# Mutating a minibinder against a CheW-like protein

The target is a CheW-like domain-containing protein from Eubacteriales.

Target sequence: MDQDNQFNAVPEEGVPAPALDAQTVKYLLFCSDNLLFGVSADYVVEIITNHAITKLPLVPNYIRGIINLRGQIIPIVDIRLLLGQPSQSDNCIIILNIEDTLVGILVDTVQKMIDVDTALILPSPSQDTRNLVSGMCSLSEEQTMLVFDCPQILNQP

Starting binder sequence: VKLVLVVIIPLLNSAFAQPITEENYDGSFGVDASFETEDYLTHVSQAPNGEIVVLSFELDPGLSRRENLRESRREARRFNRRYARELLRRQ

Structure prediction before any mutation:
Amino acid sequence: MDQDNQFNAVPEEGVPAPALDAQTVKYLLFCSDNLLFGVSADYVVEIITNHAITKLPLVPNYIRGIINLRGQIIPIVDIRLLLGQPSQSDNCIIILNIEDTLVGILVDTVQKMIDVDTALILPSPSQDTRNLVSGMCSLSEEQTMLVFDCPQILNQP
Amino acid sequence: VKLVLVVIIPLLNSAFAQPITEENYDGSFGVDASFETEDYLTHVSQAPNGEIVVLSFELDPGLSRRENLRESRREARRFNRRYARELLRRQ
Repeated sequence: MDQDNQFNAVPEEGVPAPALDAQTVKYLLFCSDNLLFGVSADYVVEIITNHAITKLPLVPNYIRGIINLRGQIIPIVDIRLLLGQPSQSDNCIIILNIEDTLVGILVDTVQKMIDVDTALILPSPSQDTRNLVSGMCSLSEEQTMLVFDCPQILNQP
Repeated sequence: VKLVLVVIIPLLNSAFAQPITEENYDGSFGVDASFETEDYLTHVSQAPNGEIVVLSFELDPGLSRRENLRESRREARRFNRRYARELLRRQ
């Protein structure tokens, strides 16, 4: 760990190793109504399919119900309804940990994990009524990821 | 707040349920999830025997949202305590 190597074509003392850009974050891609969303993998606990959901009376319509996952009661939010989209199957649930609160979201499909440079995330040009999209990121000429704002799930009326 | 609905949902697979006993019950069990609509607060709890207790309360328009939440959670915990003692007595 010595800086005296600079005459070997490398500058000396405090040669800063290029830090890996701390702005690169893993996102889980999922689809809802032909839109592509990304959620930071830091929120993601697991993805479950074909789990029965217990319906609840006298709750908001976007609360699909609850599940018991390994002894924990987890509320299941149908984000398709929050986003103003049609509800389709109840087959695909992403379990999220948001500020030590577990919540499941119903989505149409899950795709893959990707690494995203957060400096490339642009502000969303409009606020939806639920504030569930915090930005957008072009992944290719053909795909744009909408950045899902997980904390806003806990702020729904 | 006024309790207007009580639903007890049995656990479908009783092999995972435990009988409630003095050792696994400390006098109450807590509220696991809460949901609010315009007119109701619904609190969901899991009893130690695995049953799901769903309690819906009508909001009091004379109270703030925070006050309604606090009072209905308190009443739900009171209900849960009484229900747990009833389960213990039935054994």

Every structure and binding outcome described here is a computational prediction, not a measurement.

## D32E/V44Y

In the starting binder, our first reference, D32 on strand 2 grazes target I73, and V44 on strand 3 rests against target L56. What does D32E/V44Y do?

Prediction: The mutant ranks far worse and is dropped. No reliable binding pose emerges. Tyrosine may be too bulky beside L56, though either mutation could be responsible.

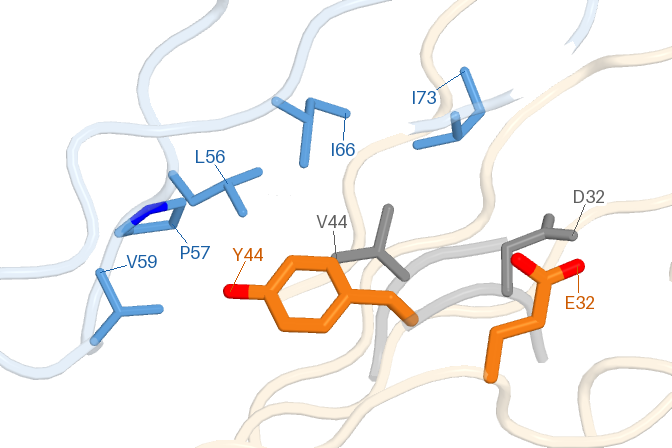
D32E/V44Y, with old side chains in gray, new ones in orange, and target L56, P57, V59, I66 and I73 in blue. Only one of the repeated predictions is pictured each time, with dashes for its possible hydrogen bonds; the text goes by what most predictions agree on, which may be fewer bonds.

## S14G/I52V

The binder's loop residue S14 makes no lasting target contact, while I52 on strand 4 leans on target I73. How does S14G/I52V fare?

Prediction: It ranks better and becomes the reference. G14 also lacks a lasting contact, and V52 only brushes target I66 and I73, so the contacts do not explain the gain.

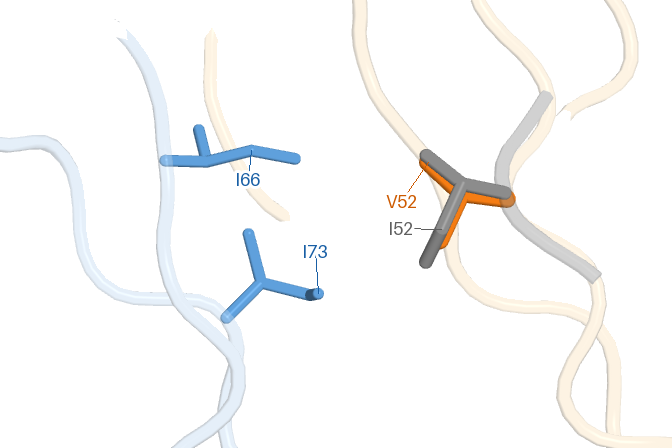
I52V beside target I66 and I73.

## L5W/S56T

Binder L5 on strand 1 meets target P57 and L58, and S56 on strand 4 also touches L58. What follows from L5W/S56T?

Prediction: Predicted affinity falls sharply, and the reference stays. The binder cannot be placed with confidence. Both mutations add bulk, which may crowd target L58.

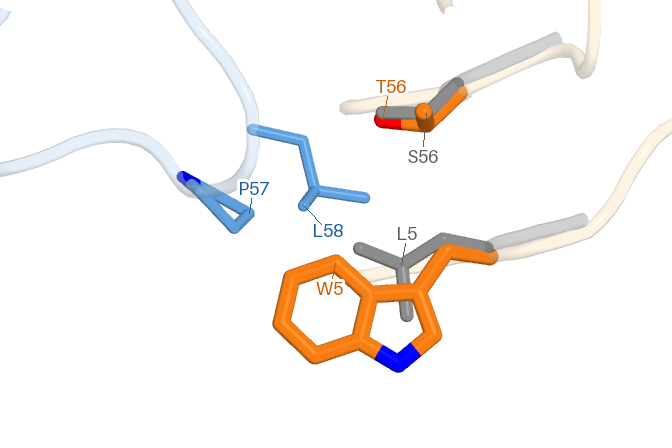
L5W/S56T with target P57 and L58.

## T37M

T37, in a binder loop, sits against target V59 and P60. How does methionine compare?

Prediction: This mutant ranks worse and is set aside. M37 keeps both contacts and reaches target L58 too. Holding a long, flexible side chain in place may cost more than the added contact returns.

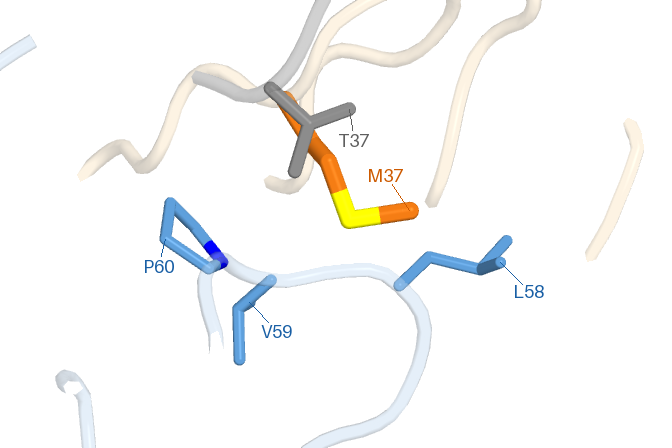
T37M near target L58, V59 and P60.

## D32T/Y40F

Binder D32 skims target I73, and Y40 on strand 3 lies against target L58. What is the effect of D32T/Y40F?

Prediction: The pair is predicted to be harmless, ranking about level with the reference, which is retained. T32 has no persistent contact, F40 still meets L58, and binder V52 settles against I73.

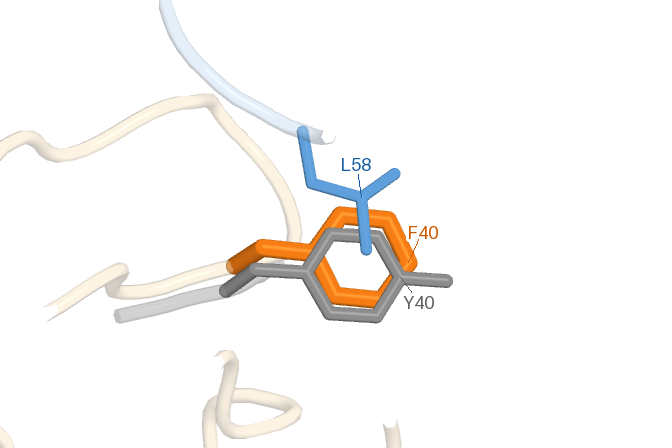
Y40F beside target L58.

## E36Q/T37I

Binder E36 on strand 2 lightly touches target P60 and P157, while T37 contacts target V59 and P60. What happens with E36Q/T37I?

Prediction: By the model, the mutant is far less likely to bind, and it is discarded. It has no dependable pose. Isoleucine keeps threonine's branching but is larger and lacks the hydroxyl, which may matter here; E36Q could also contribute.

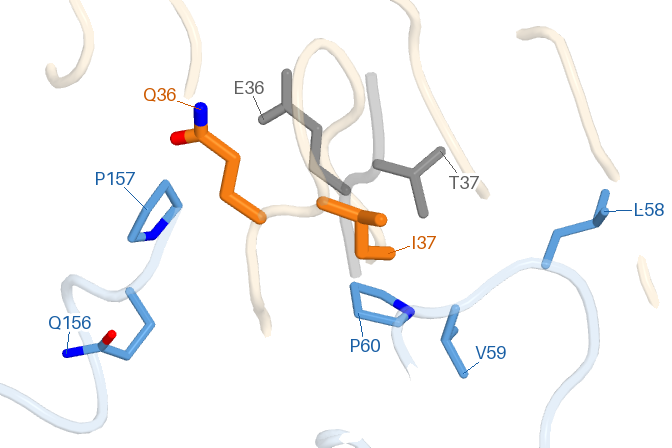
E36Q/T37I with target L58, V59, P60, Q156 and P157.

## D32G/T37I

What if T37I, next to target V59 and P60, is paired with D32G, which removes a binder side chain that grazes target I73?

Prediction: This pair also ranks far worse and is rejected. Again no convincing complex forms. Suspicion falls on the shared T37I, although it is not tested alone and glycine can destabilize a strand.

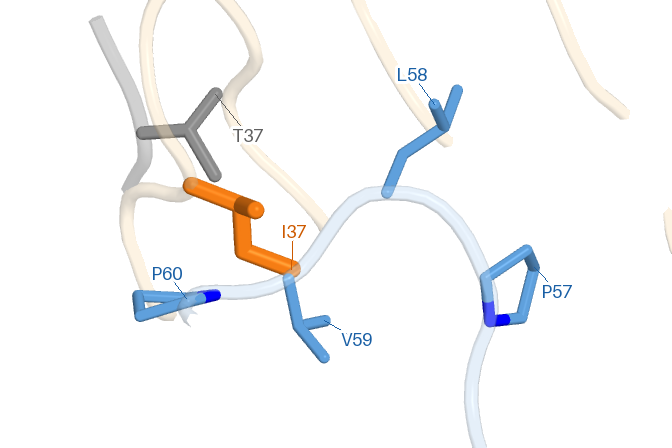
T37I overlaid on the reference pose, with target P57, L58, V59 and P60.

## Y40F

Binder Y40 rests on target L58. What does removing its hydroxyl do, with no other mutation?

Prediction: The mutant is predicted to bind worse and is not kept. F40 still touches L58, so the contacts leave the loss unexplained. D32T may have offset this cost in the earlier pair.

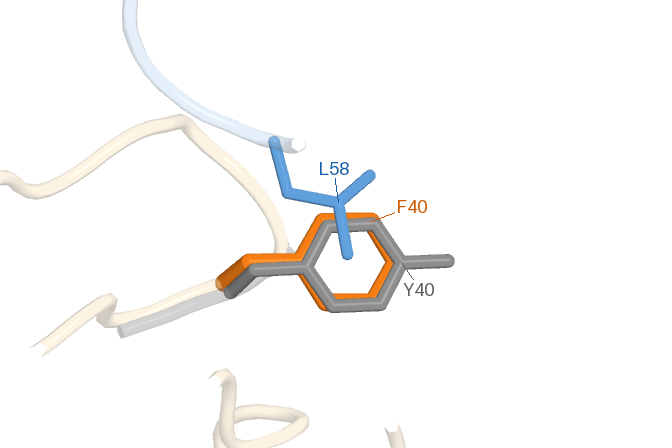
Y40F and target L58.

## A33L

A33, on the binder's second strand, has no consistent contact with the target. What does leucine do here?

Prediction: Predicted affinity rises greatly, making this mutant the reference. L33 nestles against target I73 and P75, and binder D32 now sits more firmly on I73. Leucine probably covers a hydrophobic patch that alanine is too short to reach.

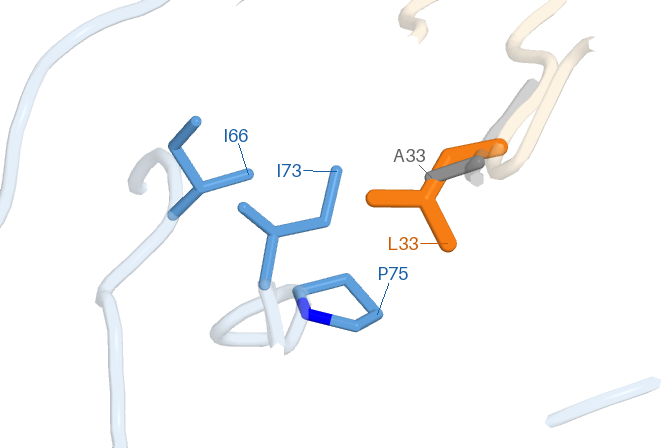
A33L with target I66, I73 and P75.

## T42M/V44I

On strand 3, binder T42 hydrogen-bonds to the backbone of target L58 and touches target V59, while V44 meets target L56. How does T42M/V44I rank?

Prediction: Far worse, so the reference holds. The model finds no trustworthy pose. Methionine cannot reproduce the hydroxyl's hydrogen bond, and either larger side chain may overfill the space.

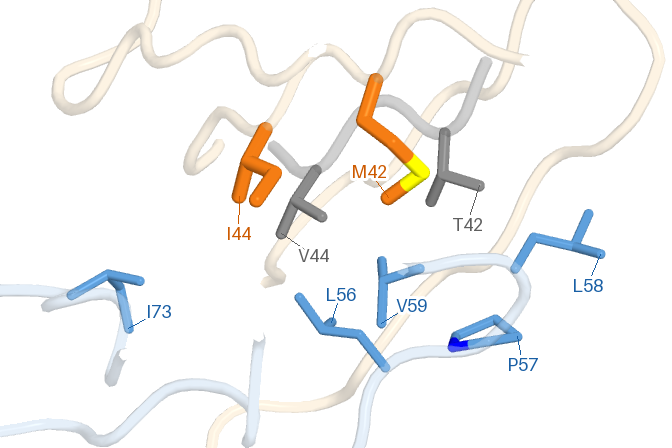
T42M/V44I near target L56, P57, L58, V59 and I73.

## L11P/A17P

Binder L11 touches target N68, whereas A17 has no regular target partner. Both are loop residues. What comes of L11P/A17P?

Prediction: The mutant is predicted to bind better and takes over as the reference. Neither proline keeps a target contact, but binder L12 now reaches target I66 and I67, and binder G14 forms a backbone-to-backbone hydrogen bond with target G71. Proline restricts backbone motion, so one or both may hold the loop in a useful shape.

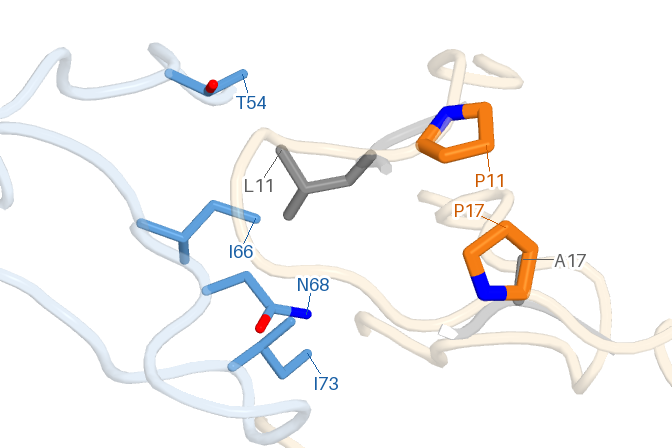
L11P/A17P with target T54, I66, N68 and I73.

## D32Q/F35I

On strand 2, binder D32 contacts target I73, and F35 sits among target L56, V59, I63 and P75. What does D32Q/F35I change?

Prediction: Predicted affinity falls, and neither mutation is kept. Q32 stays on I73 and hydrogen-bonds to its backbone, and binder V54 gains target L56, but I35 reaches only V59 and I63. The binder also loses the G14 and T42 hydrogen bonds and L33's contact with I73. Isoleucine probably fills the hydrophobic patch less fully than the ring.

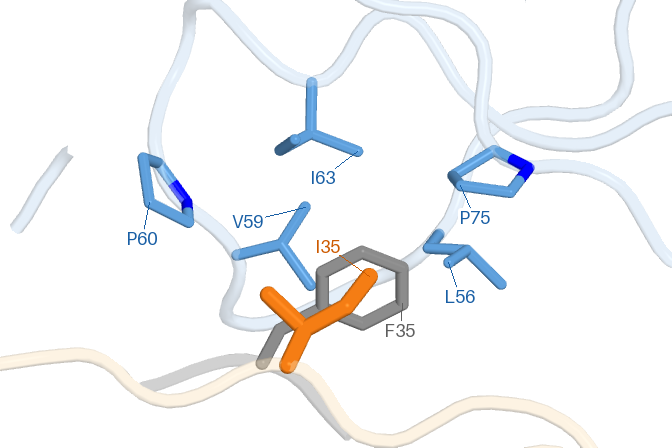
F35I among target L56, V59, P60, I63 and P75.

## G14F/F35Y

Binder G14 hydrogen-bonds to target G71, while F35 contacts target L56, V59, I63 and P75. How does G14F/F35Y compare?

Prediction: The pair is predicted to be very harmful and is dropped. No clear binding mode remains. Tyrosine may bury a hydroxyl among nonpolar side chains, or replacing glycine may distort the loop.

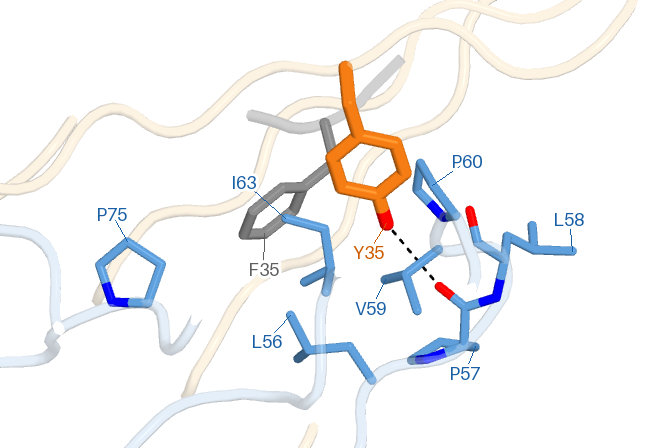
F35Y with target L56 through P60, I63 and P75.

## F35M/T37V

Binder F35 spans target L56, V59, I63 and P75, and T37 adjoins target V59 and P60. Where does F35M/T37V land?

Prediction: It ranks far worse, leaving the reference unchanged. M35 retains only V59 and I63, while V37 adds target L58. Binder L12 parts from target I67, binder S56 from L58, and the G14 hydrogen bond disappears. Losing the ring, the threonine hydroxyl or both may unsettle the fit.

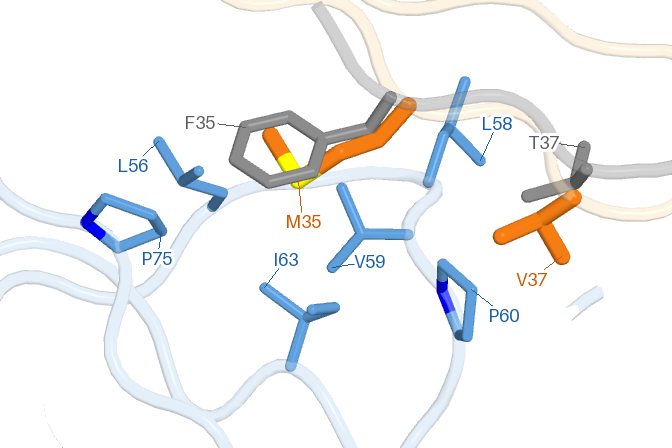
F35M/T37V near target L56, L58, V59, P60, I63 and P75.

## T42N

Binder T42 bonds to the backbone of target L58 and lies against target V59. What happens with asparagine, another polar residue?

Prediction: The model makes binding far less likely, so threonine stays. The mutant's placement is uncertain. Asparagine can donate hydrogen bonds, but its amide probably lacks the geometry that lets threonine bond and pack at once.

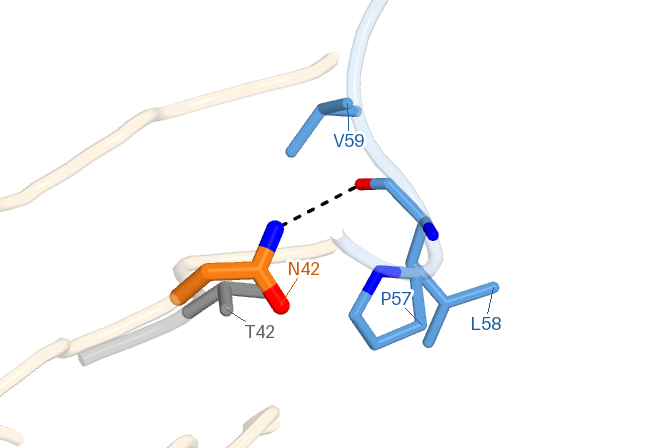
T42N beside target P57, L58 and V59.

## Y40D

Binder Y40 lies alongside target L58. How does aspartate fare in its place?

Prediction: The mutant is predicted to bind much worse and is discarded. D40 scarcely reaches L58, and binder L12 loses target I67. A short, charged side chain is probably a poor cover for leucine.

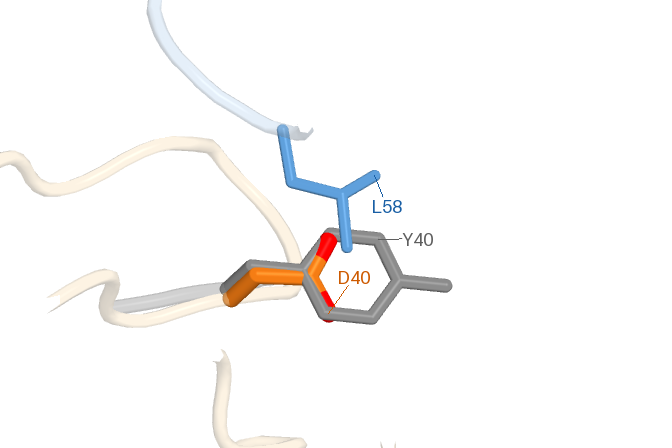
Y40D next to target L58.

## F35Q

Binder F35 engages target L56, V59, I63 and P75. What does glutamine do there?

Prediction: Predicted affinity falls steeply, and phenylalanine is retained. No credible pose is found. A polar amide likely gives up its bonds to water without finding good partners in this hydrophobic patch.

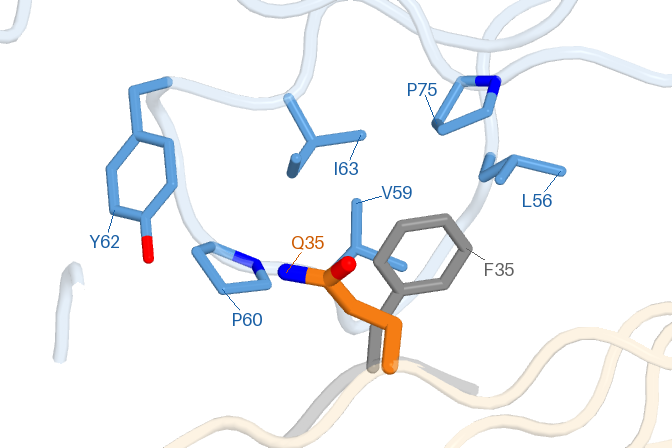
F35Q overlaid on the reference pose, with target L56, V59, P60, Y62, I63 and P75.

## The resulting design

The best design carries L11P/S14G/A17P/A33L/I52V. It ranks far better than the start, and its interface is predicted with confidence.

Final binder sequence: VKLVLVVIIPPLNGAFPQPITEENYDGSFGVDLSFETEDYLTHVSQAPNGEVVVLSFELDPGLSRRENLRESRREARRFNRRYARELLRRQ

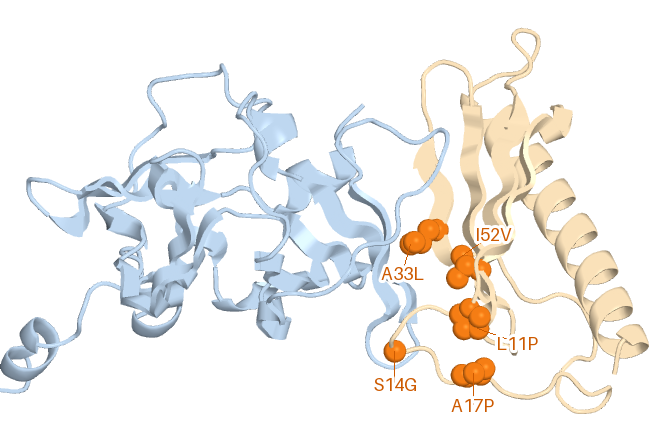
The whole final complex, with the target in pale blue, the binder in pale orange and the mutated side chains as orange spheres.

## What does this target want from a binder?

The predictions favor closely fitted hydrophobic side chains, supported by well-placed hydrogen bonds. On the binder, they favor phenylalanine at 35 against target L56, V59, I63 and P75, leucine at 33 over target I73 and P75, and tyrosine at 40 beside target L58. Threonine is preferred at 42, bonding to the L58 backbone, and at 37, next to target V59 and P60.

In the binder loop, they favor P11 and P17 as a pair, with L12 against target T54 and I66 through N68, and G14 bonded to target G71. Binder Q46 adds hydrogen bonds to target N68 and G71, though no mutant tests it.

The predictions argue against replacing the binder's F35 ring, either threonine or Y40, especially with aspartate at 40. Extra bulk at binder positions 5, 44 and 56 also looks unfavorable, although that evidence comes only from paired mutations.